The target was a bacterial Peptidase M15A C-terminal domain-containing protein, and the sequence used may cover only one domain of it. Its binding site consisted mostly of loops, with a few residues from helix and strand.

Target sequence: MITTVLLFIVSLVPYPEIYPWAPDAACKLNPAKPQGLHPDAYAALRSLALAHRITQGINHSQERGNVHDTDGTVNGKAYTGAVDISVRCLTQAQTRTLLARLATAGFGAWYRKDGQDGWSGPPHIHAIWAGCRLKPVLQQQVANWLEGGNGLFSNQLYQFWQPSAEMRGKVGKLYHSFN

Starting minibinder, 68 residues: MTPDELFRGFDPNDFLAVLFEAREKALREARGRLDRRAIRRRFKKTLKIADREYKKYRRKHGPPPARG

Folding the sequences together gives this model.
């Protein structure tokens, strides 16, 4: 009886709503849209229940540079490998879990919060899909992430969180396949 | 352009994109291995300067405004 109930409970938990960042009525998020991300990057974000948290995909503004500008083309369409992800309604612990899940899926990512790890500005995750061709600035950011740095001018040690050796291996292998 | 004007409305990722575009242009125009080595060395120095100037801007003005 207890073993059967436990197996039933375990079976239910992995299927519905396994991610604390999934959409719910208490937290207003964005519509789910690809926003010019590489198709594989968007598919990975969907599988992590993050499609409603994309705040910046492809952007062609050139006034002052744009890290989200085109990285390449796929099926005749321009794509970016860089995505900004909302941390709205998340705790810092949930944000660290999210960074780990992004790394396992193939993203090198940082939590950007004002006054933390050399960053200034509104809080978000800056993430780079390693499973596509990337322009030089994003190639350097992935390399910097693999070194444990913050991906900014001096690539100082990233203090908020560090990927495991396994996560670095996965992202690094994927990155090497495409860049 | 002053550092204040340059950093207004940018985040560091976008400014890095500007710097990398300039580096790639210089590398395409390079005249050999020694020239490419010199370009990369100057780029590392430029990143140090950018880091210092961005920190100055941040202390003076607070965080840049959110995009859009």
């Amino acid at each position: 009886m207890i073993t059967t109930v436990l197996l039933f409970i375990v079976s239910l938990v992995p299927y519905p709503e396994i991610y604390p960042w999934a959409p719910d009525a208490a937290c207003k998020l964005n519509p789910a849209k690809p926003q010019g991300l590489h198709p594989d990057a968007y598919a990975a974000l969907r599988s992590l229940a993050l499609a409603h948290r994309i705040t910046q995909g492809i952007n062609h503004s050139q006034e002052r540079g744009n890290v989200h500008d085109t990285d390449g083309t796929v099926n005749g369409k321009a794509y970016t490998g860089a995505v900004d992800i909302s941390v709205r309604c998340l705790t810092q612990a949930q944000t660290r879990t999210l960074l780990a899940r992004l790394a396992t899926a193939g993203f090198g990512a940082w939590y950007r919060k004002d006054g933390q790890d050399g960053w200034s500005g509104p809080p978000h995750i800056h993430a780079i899909w390693a499973g596509c061709r990337l322009k030089p600035v994003l190639q350097q950011q992935v390399a910097n992430w693999l070194e444990g740095g913050n991906g900014l001018f001096s690539n100082q040690l990233y203090q908020f969180w560090q990927p495991s050796a396994e996560m670095r291996g996965k992202v690094g292998k994927l990155y090497h396949s495409f860049n | 352009m002053t550092p204040d004007e340059l950093f207004r409305g940018f985040d560091p990722n976008d400014f890095l994109a500007v710097l990398f575009e300039a580096r790639e242009k210089a590398l395409r125009e390079a005249r050999g291995r020694l020239d490419r080595r010199a370009i990369r060395r100057r780029f590392k120095k430029t990143l140090k300067i950018a880091d210092r100037e961005y920190k100055k801007y941040r202390r003076k003005h607070g965080p840049p405004p959110a995009r859009g």

The site included the target's loops at Q62 to V67, G118 to P122 and G151 to S154, its strand residues R112 and H126, and a helical patch of P136, V137, Q140 and Q141. All structures and binding effects described here were computed, and none was measured. Each mutant was compared with the template, meaning the best design up to that point, which at first was the starting minibinder.

## Mutant 1: D to N at position 14

With D changed to N at position 14, recognition of the target was predicted to deteriorate. In the template, D14 on the binder's second helix lay against target G65 and N66 and hydrogen-bonded to the backbone of V67. The mutant could not be placed reliably. Asparagine is similar in size but uncharged, so it may have been a poorer partner for a backbone NH. D14 was kept.

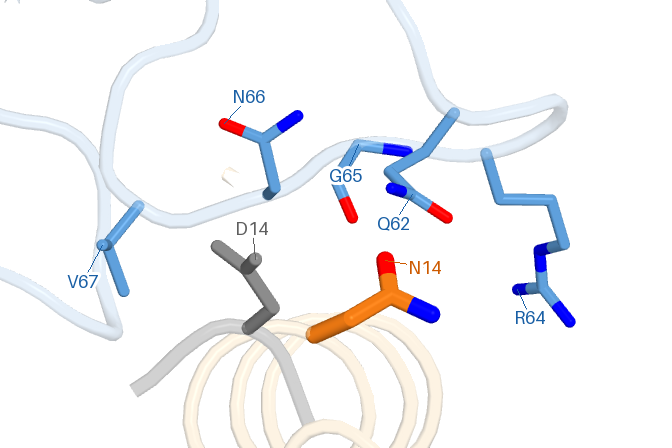
D to N at position 14, with the old side chain in gray, the new one in orange, and target Q62, R64, G65, N66 and V67 in blue. The close-ups each come from a single predicted structure, whose polar contacts are dashed; the description keeps to bonds found in a majority of the models.

## Mutant 2: P to I at position 12

For P to I at position 12, the computed verdict was an impaired binder. P12, near the start of the second helix, rested on target W119 and F153. No dependable pose emerged with isoleucine. Proline's compact ring suits both aromatic faces and the first turn of a helix, and either advantage may have been lost. The edit was dropped.

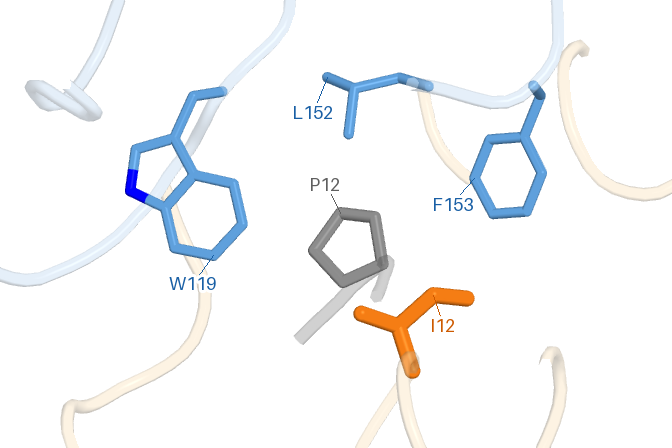
P to I at position 12, overlaid on the template's pose beside target W119, L152 and F153.

## Mutant 3: L to G at position 19

The binder bearing L to G at position 19 was predicted to stick to the target worse than the template. L19, on the second helix, only grazed target F153, and the mutant's placement was uncertain. So slight a contact hardly explained the result, and glycine may instead have destabilized the helix. Leucine stayed.

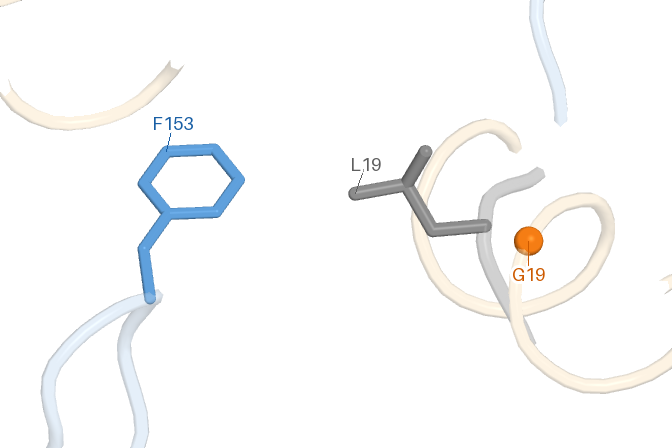
L to G at position 19, overlaid on the template's pose beside target F153.

## Mutant 4: D to Y at position 51

With D to Y at position 51, the binder was expected to bind less avidly than the template. D51, on the third helix, touched target F153 and hydrogen-bonded to S154. The mutant had no well-defined pose, but a bulky tyrosine plausibly could not make that bond from the space a short aspartate had occupied. The template was unchanged.

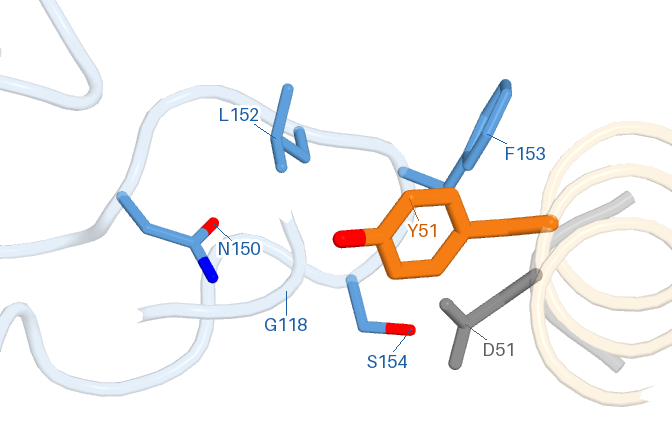
D to Y at position 51, overlaid on the template's pose near target L152, F153 and S154.

## Mutant 5: F to L at position 20

In silico, the affinity of the mutant with F to L at position 20 declined relative to the template. From the second helix, F20 covered target P136, V137 and Q140, whereas the leucine mutant could not be positioned with confidence. Leucine is also hydrophobic, which suggested that this helical patch favored the breadth of an aromatic ring. F20 was retained.

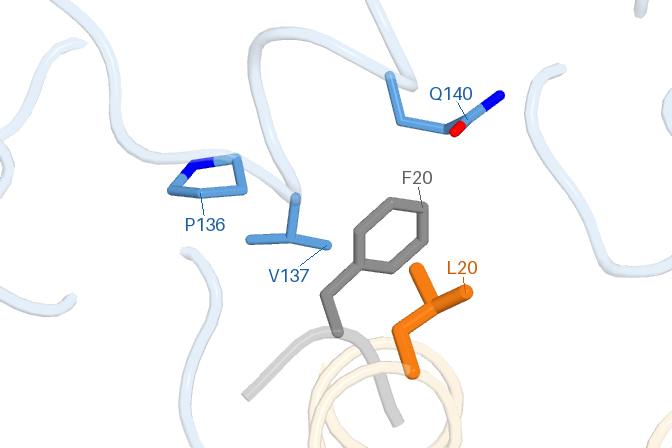
F to L at position 20, with target P136, V137 and Q140.

## Mutant 6: R to E at position 58

Bearing R to E at position 58, the binder was modelled as binding less strongly. R58, on the third helix, formed a salt bridge with target D114 and both touched and hydrogen-bonded to S120. How the mutant sat was unresolved. Reversing the charge probably replaced attraction to D114 with repulsion, and the edit was not kept.

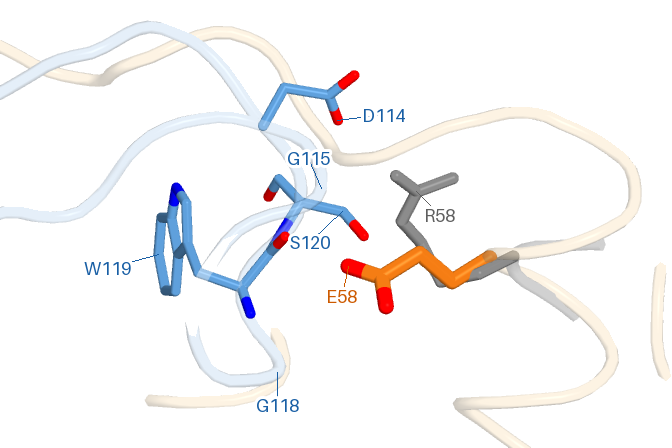
R to E at position 58, overlaid on the template's pose near target D114, W119 and S120.

## Mutant 7: E to R at position 21

With E changed to R at position 21, predicted recognition of the target continued about unaltered. E21, on the second helix, had no consistent partner, while R21 hydrogen-bonded to target Q62. Binder A17 also came against target V67, and binder P64 against target G121. These additions brought no evident benefit, perhaps because a surface hydrogen bond largely replaces one to water. The template kept E21.

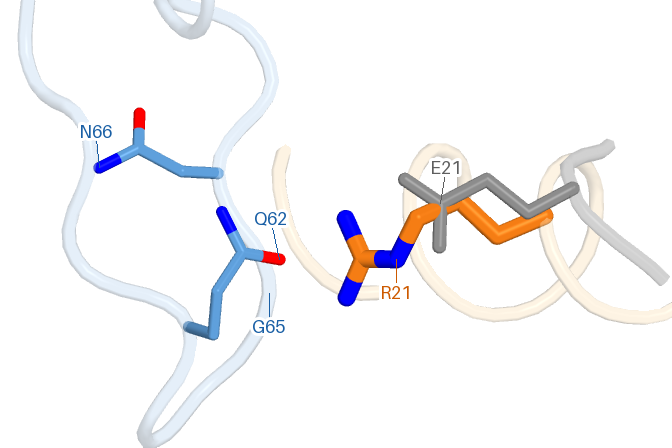
E to R at position 21, with target Q62, G65 and N66.

## Mutant 8: D to L at position 14

The predicted verdict on D to L at position 14 was an impaired binder. A leucine side chain cannot reproduce the hydrogen bond from D14 to the backbone of target V67, and no trustworthy pose was obtained. Together with the asparagine result, this suggested that the loop at target G65 to V67 preferred a carboxylate. D14 again stayed.

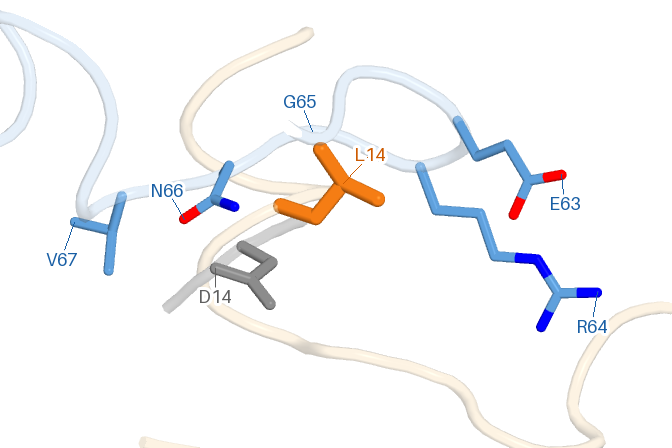
D to L at position 14, overlaid on the template's pose beside target E63 to V67.

## Mutant 9: N to D at position 13

The binder bearing N to D at position 13 was predicted to stick to the target far better than the template. N13, on the second helix, lay against target V67 and H126 and hydrogen-bonded to Q141. D13 kept the H126 and Q141 interactions, rested on W119 in place of V67, and formed a salt bridge with target R112. Pairing that positive charge with almost no change in side-chain size was the likeliest source of the gain.

Nearby, binder F10 gained contact with target G65, binder P12 reached target L152, and binder L16 exchanged target L152 for V137. Binder R8 lost its backbone hydrogen bond to target R64, and binder D14 lost contact with target N66. This mutant became the template.

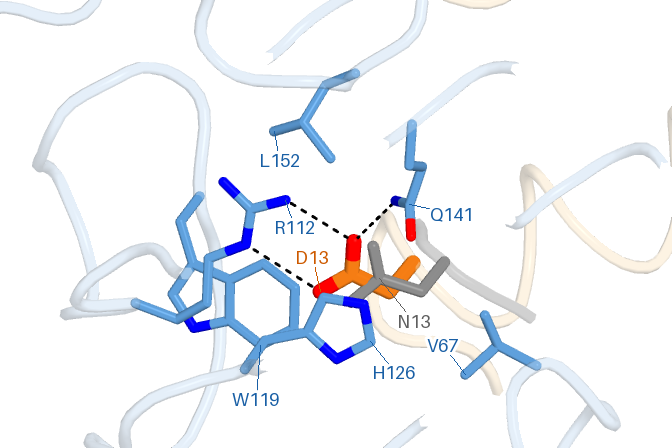
N to D at position 13, with target V67, R112, W119, H126 and Q141.

## Mutant 10: F to R at position 10

With F to R at position 10, the binder was expected to bind more avidly than the template. F10, in the loop before the second helix, had lain along target E63, R64 and G65, while R10 touched only G65. The contacts did not explain the gain, although arginine may have suited these polar surroundings better than phenylalanine. The edit joined D13 in the template.

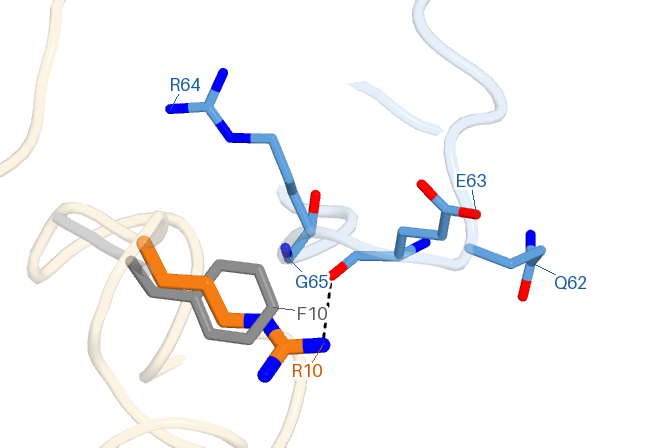
F to R at position 10, with target Q62, E63, R64 and G65.

## Mutant 11: L to K at position 19

In silico, affinity with L to K at position 19 fell far below that of the template. In this template L19 sat against target F153, and the lysine mutant gave no reliable arrangement. A charge beside that ring, or among the binder's own helices, was probably costly. Like glycine, lysine removed a hydrophobic side chain here, and it was not carried forward.

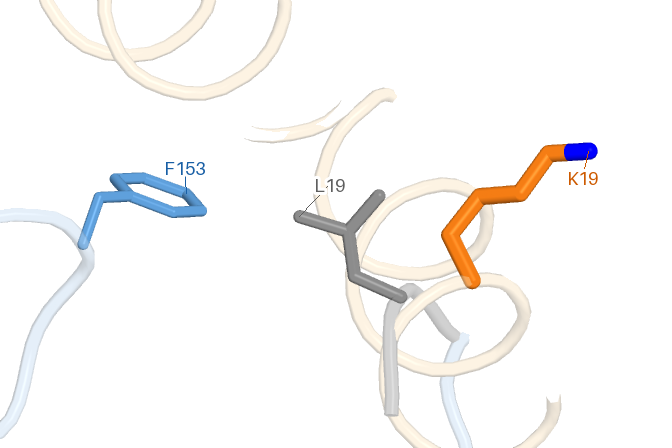
L to K at position 19, overlaid on the template's pose beside target F153.

## Mutant 12: Y to E at position 54

For Y to E at position 54, the computed verdict was a severely impaired binder. Y54, on the third helix, leaned on target F153. The mutant adopted a different pose, in which E54 formed a salt bridge with target R88. That pairing apparently did not make up for the lost aromatic contact and the original fit. Y54 was kept.

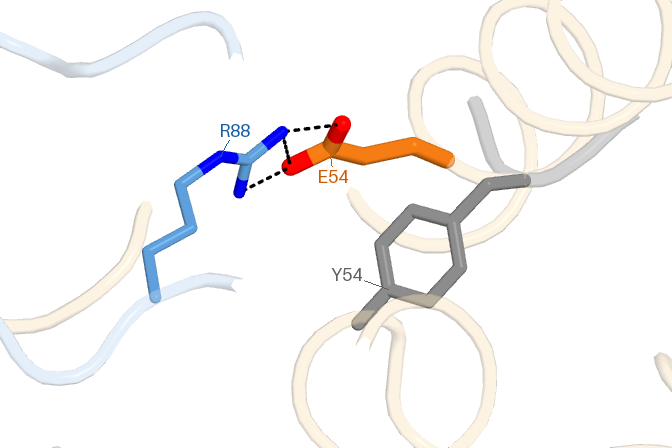
Y to E at position 54 beside target R88, with the old binder overlaid on the new pose.

## Mutant 13: A to F at position 50

Bearing A to F at position 50, the binder was predicted to bind much less strongly. A50, on the third helix, already reached target F153 with only a methyl group. The mutant's pose was uncertain, but a phenyl ring probably crowded the space that F153 needed. Alanine remained.

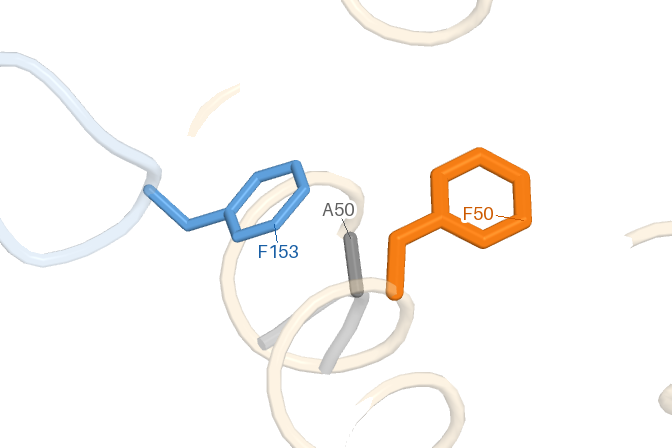
A to F at position 50, overlaid on the template's pose beside target F153.

## Mutant 14: E to T at position 21

With E changed to T at position 21, recognition of the target was predicted to stay about the same. In this template E21 touched and hydrogen-bonded to target N66, whereas T21 made no persistent contact. As with arginine, the result implied that polar contacts from this position counted for little. The template was left as it was.

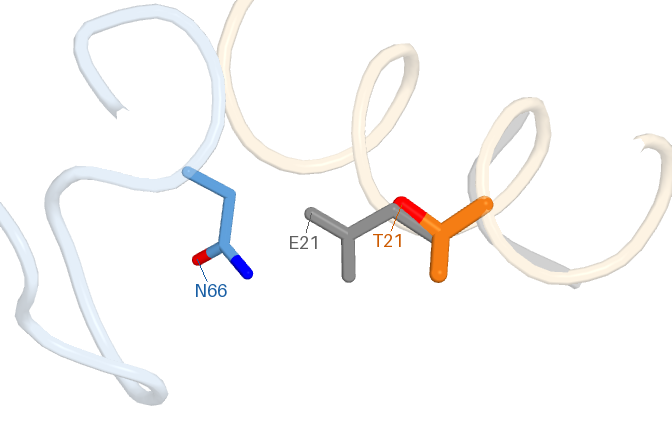
E to T at position 21, with target N66.

## Mutant 15: Y to V at position 54

The modelled verdict on Y to V at position 54 was a greatly impaired binder. The edit removed the ring that had met target F153, and no firm pose was found. Valine is hydrophobic but was probably too short to replace it, and its branched side chain also suits helices poorly. The edit was discarded.

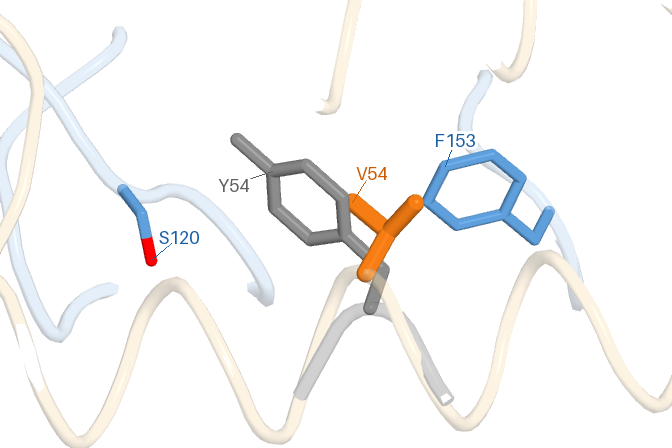
Y to V at position 54, overlaid on the template's pose near target S120 and F153.

## Mutant 16: Y to G at position 54

The binder bearing Y to G at position 54 was predicted to stick far worse than the template. Glycine left no side chain to meet target F153, and the binder could not be located with any certainty. Glutamate, valine and glycine all fared badly, which pointed to the missing aromatic ring as the shared cause. Tyrosine stayed.

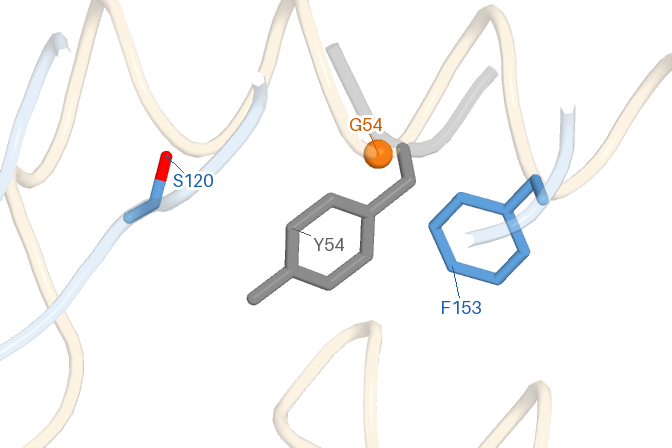
Y to G at position 54, overlaid on the template's pose near target S120 and F153.

## The best design and what the target favored

The top-ranked design was mutant 10, which carried N to D at position 13 and F to R at position 10. It was predicted to bind far better than the starting minibinder, and its interface was modelled with confidence.

Final sequence: MTPDELFRGRDPDDFLAVLFEAREKALREARGRLDRRAIRRRFKKTLKIADREYKKYRRKHGPPPARG

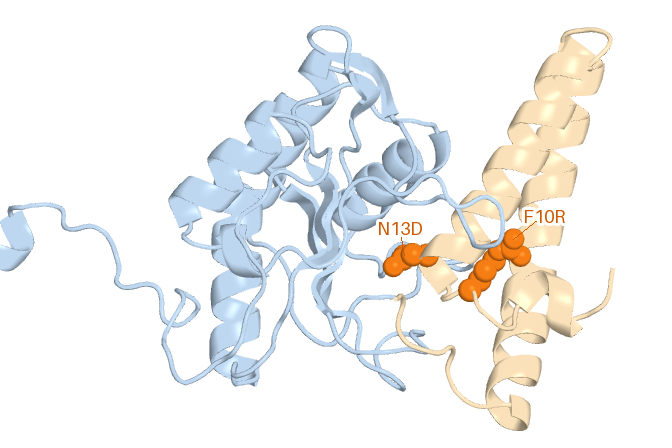
The whole final complex, with the target in pale blue, the binder in pale orange, and the side chains that differ from the start as orange spheres.

The predictions favored aspartate at binder position 13, where it paired with target R112 and hydrogen-bonded to Q141. Around it, they preferred arginine to phenylalanine at position 10, proline to isoleucine at 12, and aspartate to asparagine or leucine at 14. They also preferred arginine to glutamate at 58, near target D114. Positions 14 and 58 were tested only in the starting design, and in the final one they retained just their packing against target G65 and S120, respectively.

The predictions also favored a close-fitting pocket around target F153, lined by binder P12, F15, L16, L19, L47, A50, D51 and Y54. Among the positions tested, this meant a hydrophobic leucine at 19, a small alanine at 50, a short hydrogen-bonding aspartate at 51 and an aromatic ring at 54. Another ring was preferred at binder position 20, against target P136, V137 and Q140, while position 21 tolerated glutamate, arginine or threonine. The changes most strongly disfavored were a positive charge at 19, bulk at 50 and loss of the ring at 54.